Variants of a minibinder against a bacterial tetratricopeptide repeat protein

The target was a bacterial tetratricopeptide repeat protein, or possibly one domain of it: MTTFETLAERYERGVTFFEARDYITAAELLGTVSAEEPGNLAVRMLLARAYYHSAQLGRAEQELRKAVEQDPSDAYAHLLLGRTLQRQSRHGEGQGHLRLAAALSGEAAYAAFAP

The starting design was a minibinder of 72 residues: MKKIKLSKEIAKAAVKVSAARNEKEFKKELKKFLDKAASSLSAEELKLLLEAFGILDEKEKEEIAKKALKNN

A model of the two together, with the target as the first chain:
Amino acid sequence: MTTFETLAERYERGVTFFEARDYITAAELLGTVSAEEPGNLAVRMLLARAYYHSAQLGRAEQELRKAVEQDPSDAYAHLLLGRTLQRQSRHGEGQGHLRLAAALSGEAAYAAFAP
Amino acid sequence: MKKIKLSKEIAKAAVKVSAARNEKEFKKELKKFLDKAASSLSAEELKLLLEAFGILDEKEKEEIAKKALKNN
């Protein structure tokens, strides 16, 4: 991390690592961006995706619950939270979010992730 | 399946129902949700959200939705 990197430049580096599937590095960079802009839902969601794909499920859940508080009608936040909970074997709680994601998006398949 | 549009206020109430930790809290948050949502949602939309809250019995969903819409 350079002393003179702008927040926007760090975000773009985080995106670059995310697209390269280096989710751990992406999460490290995006985490610092989200800490400086805690209301930026787009950064929070990308950070949560990076945690999810690097199997940091507790951290993904924390970010997704914050995302849902910021925008309770965001179907994708509910979808990823539900999937994160399913991967933690919290199937009942996860199913509730998956079904809400389906209702908010109109995508019935979202509810089918966790039989 | 048709997309359900929720205002942020109603969506926040829905999240609280989904997050309820026991039957007492569930019933309390469900009532608040229904009081807020009934004027904005159709019976079919309410039944889809009741299913999201874990109420799967079709007759129970129908009765809850009918009562909520009647009271508004």

The site combined helical surface with neighbouring loops. Binder helix 1 lay against the target's Val68, Pro72 and Ser73, and helix 3 met its Arg99. The binder's N-terminal loop ran along the target from Ala102 to Ala108. All structures and effects on binding described here were computed, and none was measured in an experiment.

Round 1 applied p.Lys12Arg/p.Leu49Met/p.Glu51Tyr to the starting binder. Lys12, in helix 1, had rested on target Pro72. In helix 3, Leu49 had grazed target Leu100 and Ala103, and Glu51 had just reached target Arg99. By the model, the variant was more likely to bind, and it became the current lead. Arg12 stayed on Pro72 and added a hydrogen bond to the backbone of target Glu69, while binder Lys8 gained contact with target Asp71. Met49 and Tyr51 remained peripheral. Arginine's guanidinium is a good donor for a backbone carbonyl, which offered a plausible explanation, but the three replacements were not tested apart.

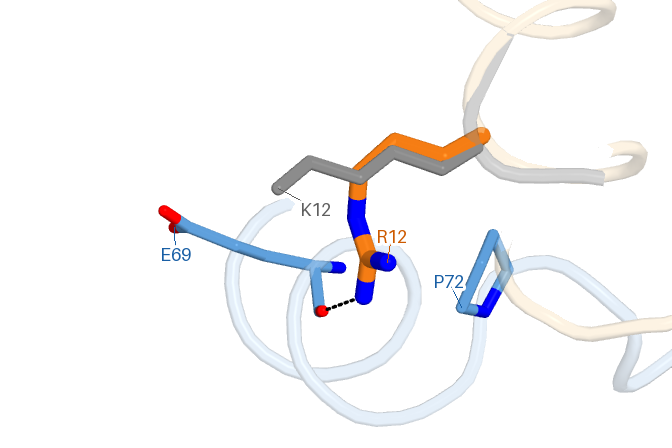
The p.Lys12Arg replacement beside Glu69 and Pro72, with the old side chain in gray, the new one in orange and target residues in blue. Throughout, dashed lines are the polar contacts of just the one model drawn; the discussion ignores those that don't recur across predictions.

Round 2 tried p.Lys3Thr/p.Lys8His/p.Ala52Tyr. The binder's Lys3 had lain against target Ser105, its Lys8 against Asp71 and Pro72, and its Ala52 against Arg99. The model rated this combination far less likely to bind, and it was dropped. It could not be placed reliably on the target, so there were no new contacts to read. A tyrosine may have been too large for the space around Ala52, although the loss of either lysine could also have mattered.

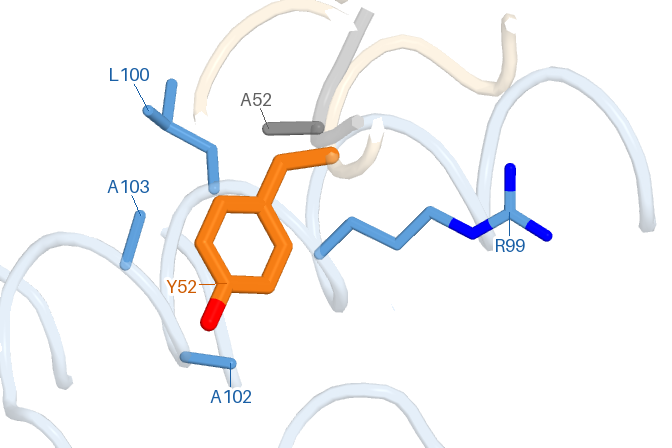
The p.Ala52Tyr replacement with target Arg99, Leu100, Ala102 and Ala103.

In round 3 the replacements were p.Ile4Trp/p.Tyr51Glu/p.Phe53Leu. Ile4, in the N-terminal loop, had shared a main-chain hydrogen bond with target Ala103, while Tyr51 and Phe53 had brushed target Arg99 and Leu100, respectively. Predicted binding was much less likely than for the current lead. Trp4 leaned on Ala103 without the hydrogen bond, binder Met1 left target Ala102 and Ala108, and binder Lys3 left target Ser105. Glu51 and Leu53 kept their marginal contacts. This suggested a dislodged loop, without excluding a cost in helix 3.

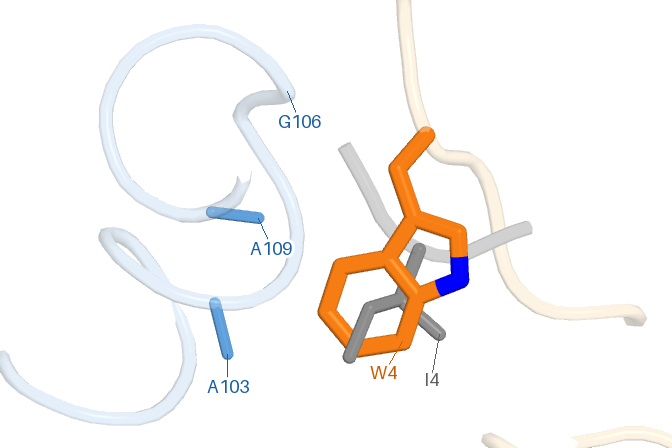
The p.Ile4Trp replacement with target Ala103, Gly106 and Ala109.

Round 4 made the single replacement p.Arg12Leu, where the arginine had covered target Pro72 and bonded to the backbone of Glu69. The variant came out far less likely to bind, and the model found no dependable arrangement for the complex. A leucine side chain cannot donate that hydrogen bond, but the starting lysine had not made it either. The position therefore seemed to prefer a long, positively charged residue, perhaps because the target's acidic Glu69 and Asp71 were nearby.

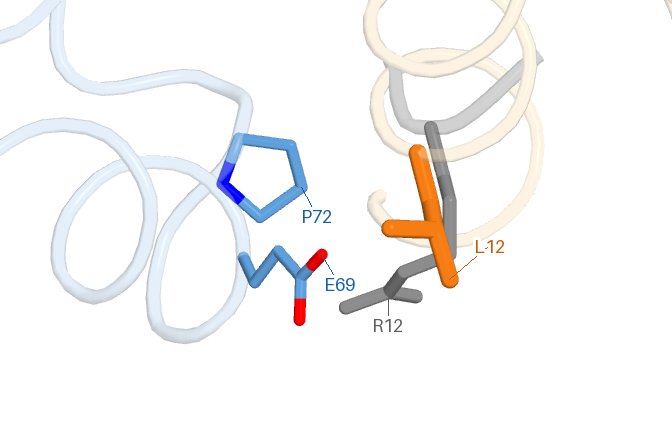
The p.Arg12Leu replacement with target Glu69 and Pro72.

Round 5 combined p.Lys3His/p.Lys8His/p.Ala11Ile. Lys3 had contacted target Ser105, and in helix 1 Lys8 had met target Asp71 and Pro72 while Ala11 sat against Pro72 and Ser73. By the model, binding became far less likely. No trustworthy complex emerged, leaving the cause open. A branched isoleucine might have crowded the target loop where a methyl group had fitted, but this variant also shared His8 with that of round 2.

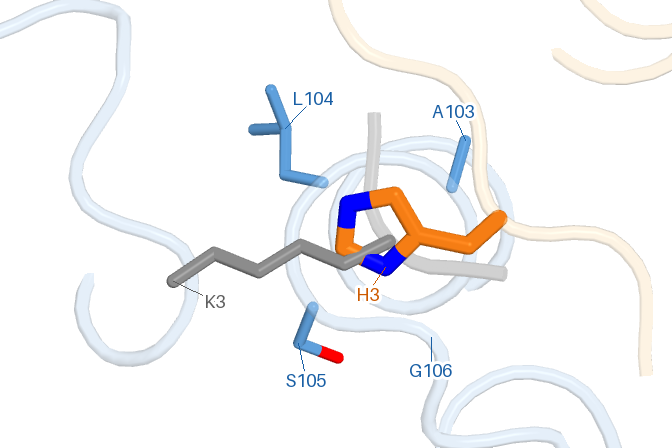
The p.Lys3His replacement with target Ala103, Leu104, Ser105 and Gly106.

Round 6 tested p.Lys2Tyr, at a binder loop position that had only skimmed target Ala103 and Gly106. The model judged the variant much less likely to bind and could not settle on a placement for it. The lysine's slight contacts did not explain so large an effect.

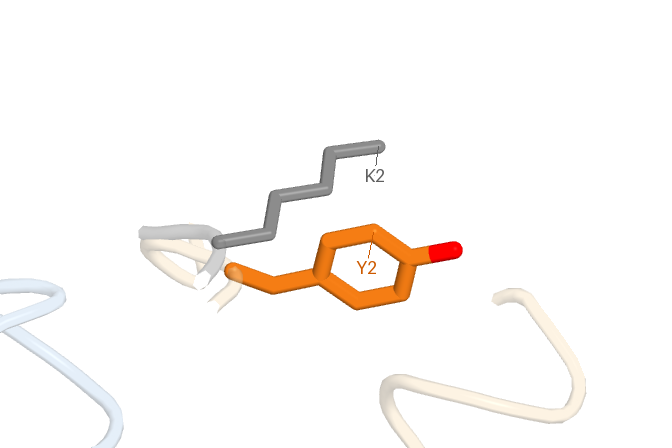
The p.Lys2Tyr replacement, with no target residue near enough to be drawn.

Round 7 introduced p.Ser18Phe into helix 1, where the serine had just reached target Gly96 and Leu100. This design was far less likely to bind in the prediction. The ring nevertheless lay against target Gly96, His97 and Leu100, and the binder's Lys3, Val15 and Met49 gained contact with target Leu104, Pro72 and Leu100, respectively. Binder Lys8, however, came away from target Asp71 and Pro72. Accommodating the rigid ring may have shifted the binder in a way that the added contacts did not repay.

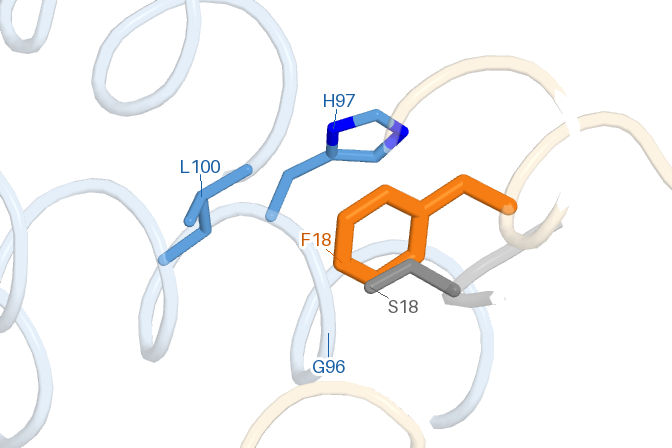
The p.Ser18Phe replacement with target Gly96, His97 and Leu100.

Round 8 took p.Phe53Leu alone, at a helix 3 position in glancing contact with target Leu100. Binding was computed to be much less likely, so the round 1 design remained the current lead. Leu53 made no consistent contact with the target. Since little interface was lost, the phenylalanine may have mattered more for supporting the binder's own fold. This replacement could thus have contributed to the outcome of round 3.

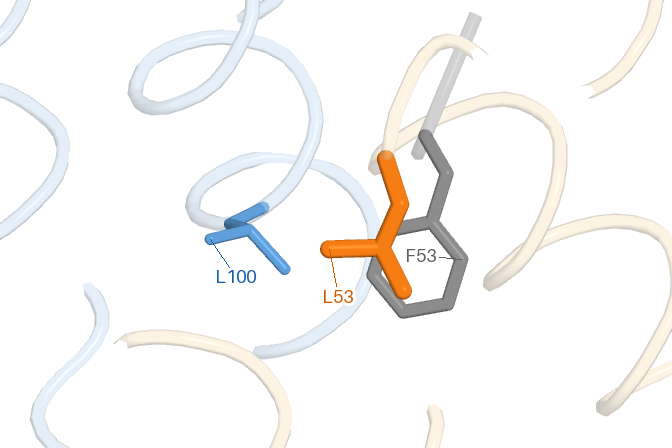
The p.Phe53Leu replacement with target Leu100.

Round 9 made p.Leu48Thr in helix 3, where the leucine had had no persistent contact with the target. The model found the variant more likely to bind, and it was carried forward as the current lead. Thr48 came lightly against target Ala103, too little to account for the gain. A smaller, more polar residue may simply have sat more comfortably at the rim of the interface.

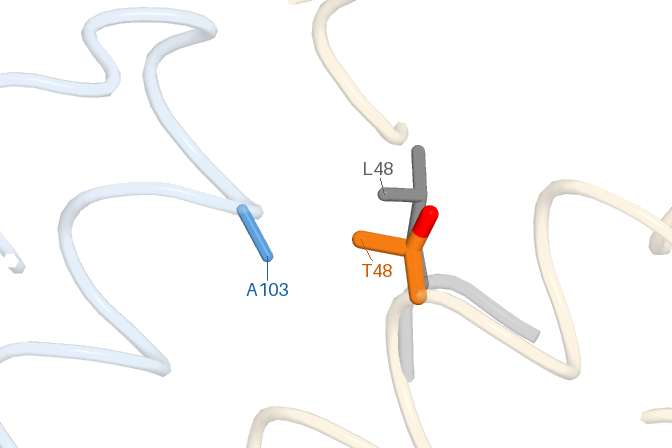
The p.Leu48Thr replacement with target Ala103.

Round 10 tried p.Ser18Leu, again replacing the serine that had grazed target Gly96 and Leu100. By the model, this variant was far more likely to bind, and it became the current lead. Leu18 settled against target Gly96, His97 and Leu100, and binder Met49 closed onto Leu100 too. A glycine leaves a shallow hollow on a helix, and leucine probably filled this one while burying nonpolar surface on Leu100. Phenylalanine had reached the same residues, so size and shape appeared to make the difference.

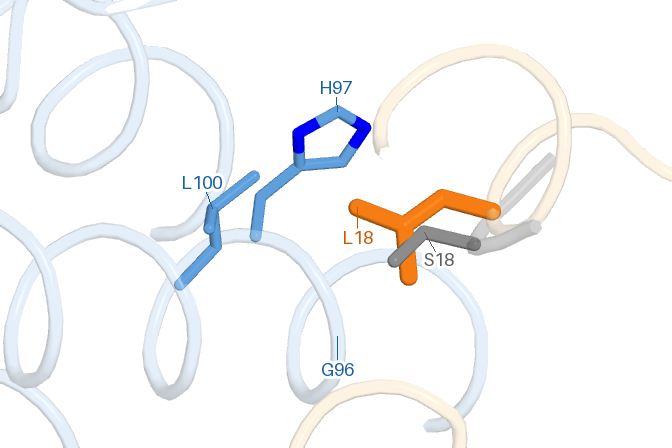
The p.Ser18Leu replacement with target Gly96, His97 and Leu100.

Round 11 examined p.Ile4Trp by itself. The isoleucine had both rested on target Ala103 and bonded to it, backbone to backbone. The variant was predicted to be far less likely to bind. As in round 3, tryptophan kept contact with Ala103 but the hydrogen bond disappeared, and binder Met1 lost target Ala108. The bulky indole probably held the two main chains apart, illustrating how a backbone interaction can depend on the side chain.

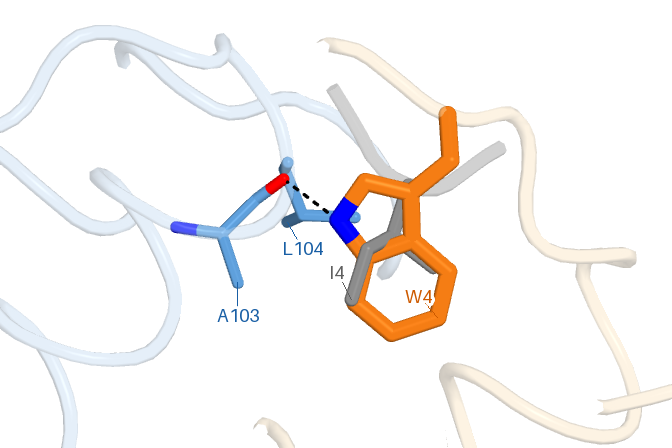
The p.Ile4Trp replacement with target Ala103 and Leu104.

The replacement in round 12 was p.Tyr51His. In the current lead, Tyr51 lay against target Arg99 and made a hydrogen bond to it through its own backbone. The modelled likelihood of binding was about the same, and tyrosine was retained. His51 preserved both interactions, suggesting that either flat ring could serve alongside the arginine.

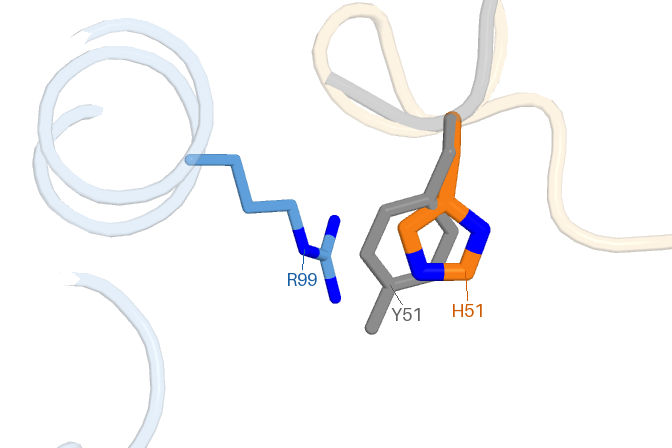
The p.Tyr51His replacement with target Arg99.

Round 13 made p.Leu18Phe, exchanging the leucine that had covered target Gly96, His97 and Leu100. The model considered the result much less likely to bind. Phe18 touched the same residues, while at target Gly106 binder Lys3 took over from Met1. The contacts alone explained little, but together with round 7 the result implied that the ring fitted this patch poorly.

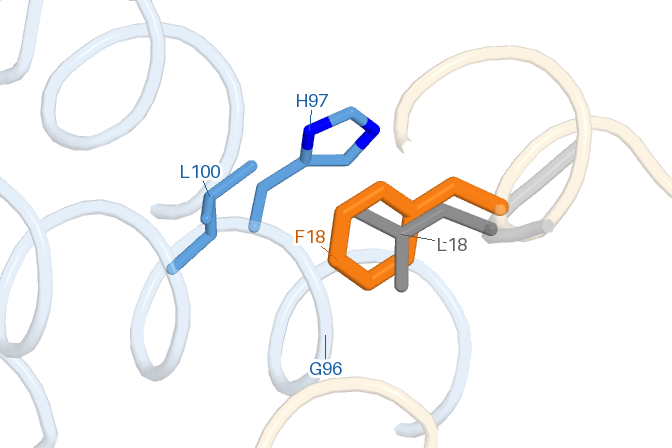
The p.Leu18Phe replacement with target Gly96, His97 and Leu100.

Round 14 tested p.Lys3Arg in the binder loop, where the lysine had leaned on target Ser105. The variant was about as likely to bind as the current lead, by the model, and was not adopted. Arg3 kept that contact and added a hydrogen bond to the backbone of target Leu104. If exposed, such a bond would largely replace bonds to water, which might explain its lack of effect.

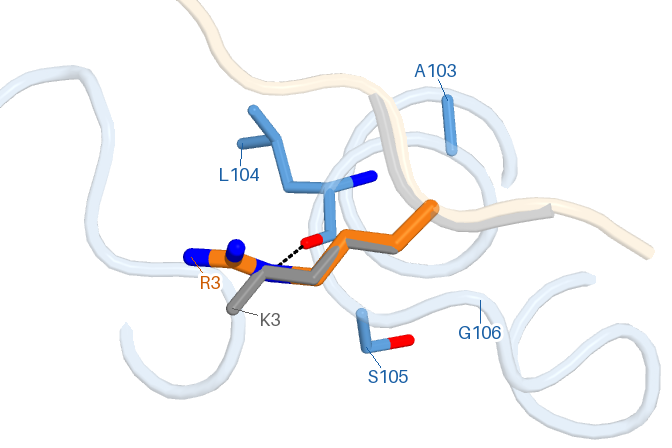
The p.Lys3Arg replacement with target Ala103, Leu104, Ser105 and Gly106.

Round 15 brought together p.Leu6Ile/p.Val15Leu/p.Met49Trp. The binder's Leu6 had sat against target Leu104, its Val15 against Val68 and Pro72, and its Met49 against Leu100. Binding became far less likely in the model, which gave no reliable complex. All three positions stayed hydrophobic, so altered branching or bulk was the likelier difficulty, though no one replacement could be blamed.

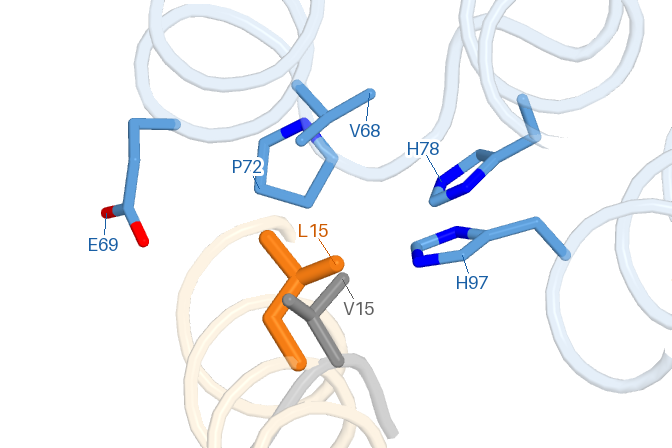
The p.Val15Leu replacement with target Val68, Glu69, Pro72, His78 and His97.

Round 16 applied p.Val15Ile/p.Leu18Ile/p.Leu56Lys. Val15 had contacted target Val68 and Pro72, Leu18 had covered target Gly96, His97 and Leu100, and Leu56, in a binder loop, had brushed target Arg99. The predicted likelihood of binding was essentially unchanged, and the current lead stood. Both isoleucines kept the earlier contacts, with Ile15 also reaching target His78 and Ile18 target Glu93. Lys56 put a positive charge near Arg99. Extra packing may have offset that repulsion, or all three changes may have been nearly neutral.

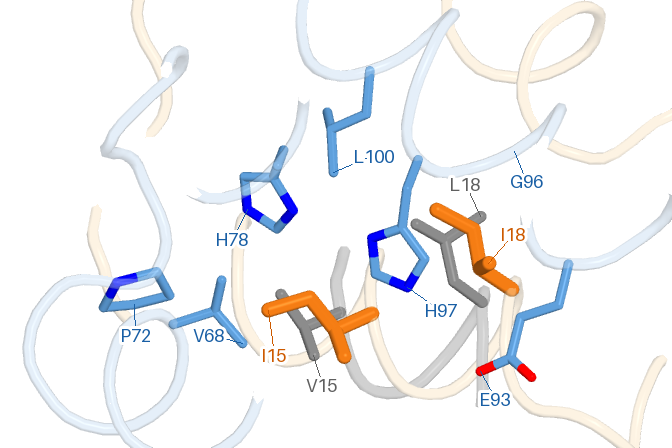
The p.Val15Ile/p.Leu18Ile replacements with target Val68, Pro72, His78, Glu93, Gly96, His97 and Leu100.

Round 17 tried p.Ala11Gln/p.Val15Tyr/p.Ala52Tyr. The binder's Ala11 had faced target Pro72 and Ser73, its Val15 had faced Val68 and Pro72, and its Ala52 had faced Arg99. The model rated this variant far less likely to bind and left its position on the target uncertain. Enlarging three small interface residues at once probably kept the helices from approaching closely, but their separate effects were unknown.

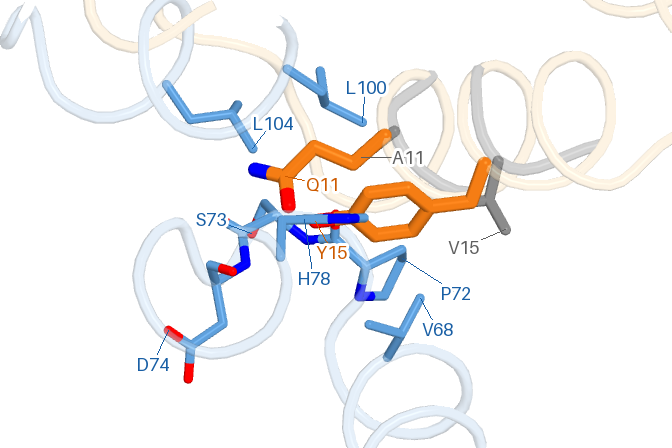
The p.Ala11Gln/p.Val15Tyr replacements, superimposed on the earlier design's placement, with target Val68, Pro72, Ser73, Asp74, His78, Leu100 and Leu104.

Round 18 isolated p.Met49Trp in helix 3, where the methionine had rested on target Leu100. The variant was computed to be much less likely to bind and was set aside. Trp49 still met Leu100, but binder Val15 lost target Val68, and binder Met1 gained target Ala103 while losing Gly106. Changes so far from the replacement suggested that the indole had altered the seating of the whole binder.

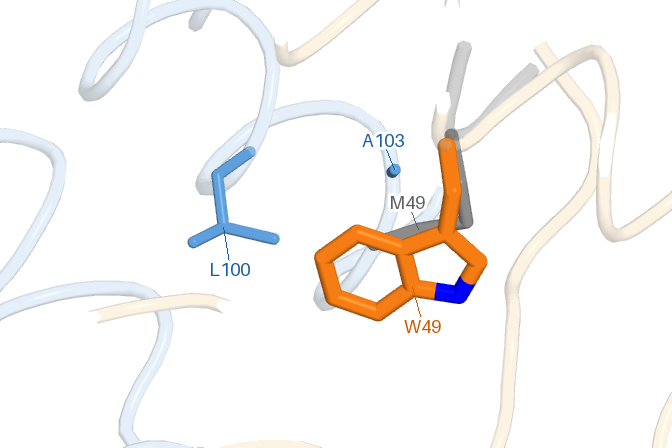
The p.Met49Trp replacement with target Leu100 and Ala103.

The best design overall was that of round 10, carrying p.Lys12Arg/p.Ser18Leu/p.Leu48Thr/p.Leu49Met/p.Glu51Tyr. By the model, it was far more likely to bind than the start, and its interface was predicted with confidence. Its sequence was: MKKIKLSKEIARAAVKVLAARNEKEFKKELKKFLDKAASSLSAEELKTMLYAFGILDEKEKEEIAKKALKNN

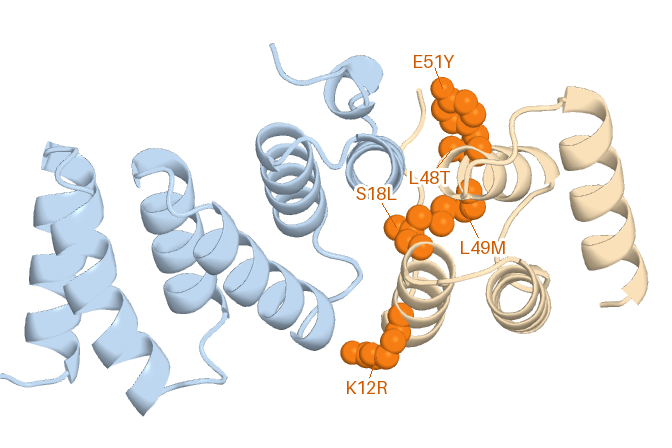
The whole final complex, with the target in pale blue, the binder in pale orange and the side chains that differ from the start as orange spheres.

Against this target, the predictions favored a medium-sized aliphatic residue at binder position 18, over target Gly96, His97 and Leu100. Leucine there gave the clearest gain, and isoleucine was tolerated in combination. Around target Pro72, they favored a long basic residue at binder position 12, with arginine able to reach the backbone of target Glu69, alongside a small Ala11 and valine or isoleucine at 15. In helix 3, the preferred binder had threonine at 48, a flexible Met49 on target Leu100, and Ala52 with tyrosine or histidine at 51 against target Arg99. Its N-terminal loop followed the target through Met1, lysine or arginine at 3, Leu6, and the main-chain bond from Ile4 to target Ala103.

The predictions argued against phenylalanine at binder position 18, tryptophan at 4 or 49, and leucine at 12. They also disfavored tyrosine for Lys2 and leucine for Phe53, although both original residues hardly met the target. Enlarging Ala11 or Ala52, or putting leucine or tyrosine at 15, looked risky, though only in combinations. On the whole, the modelled site preferred compact side chains that filled its surface while leaving the neighbouring contacts and backbone hydrogen bonds in place.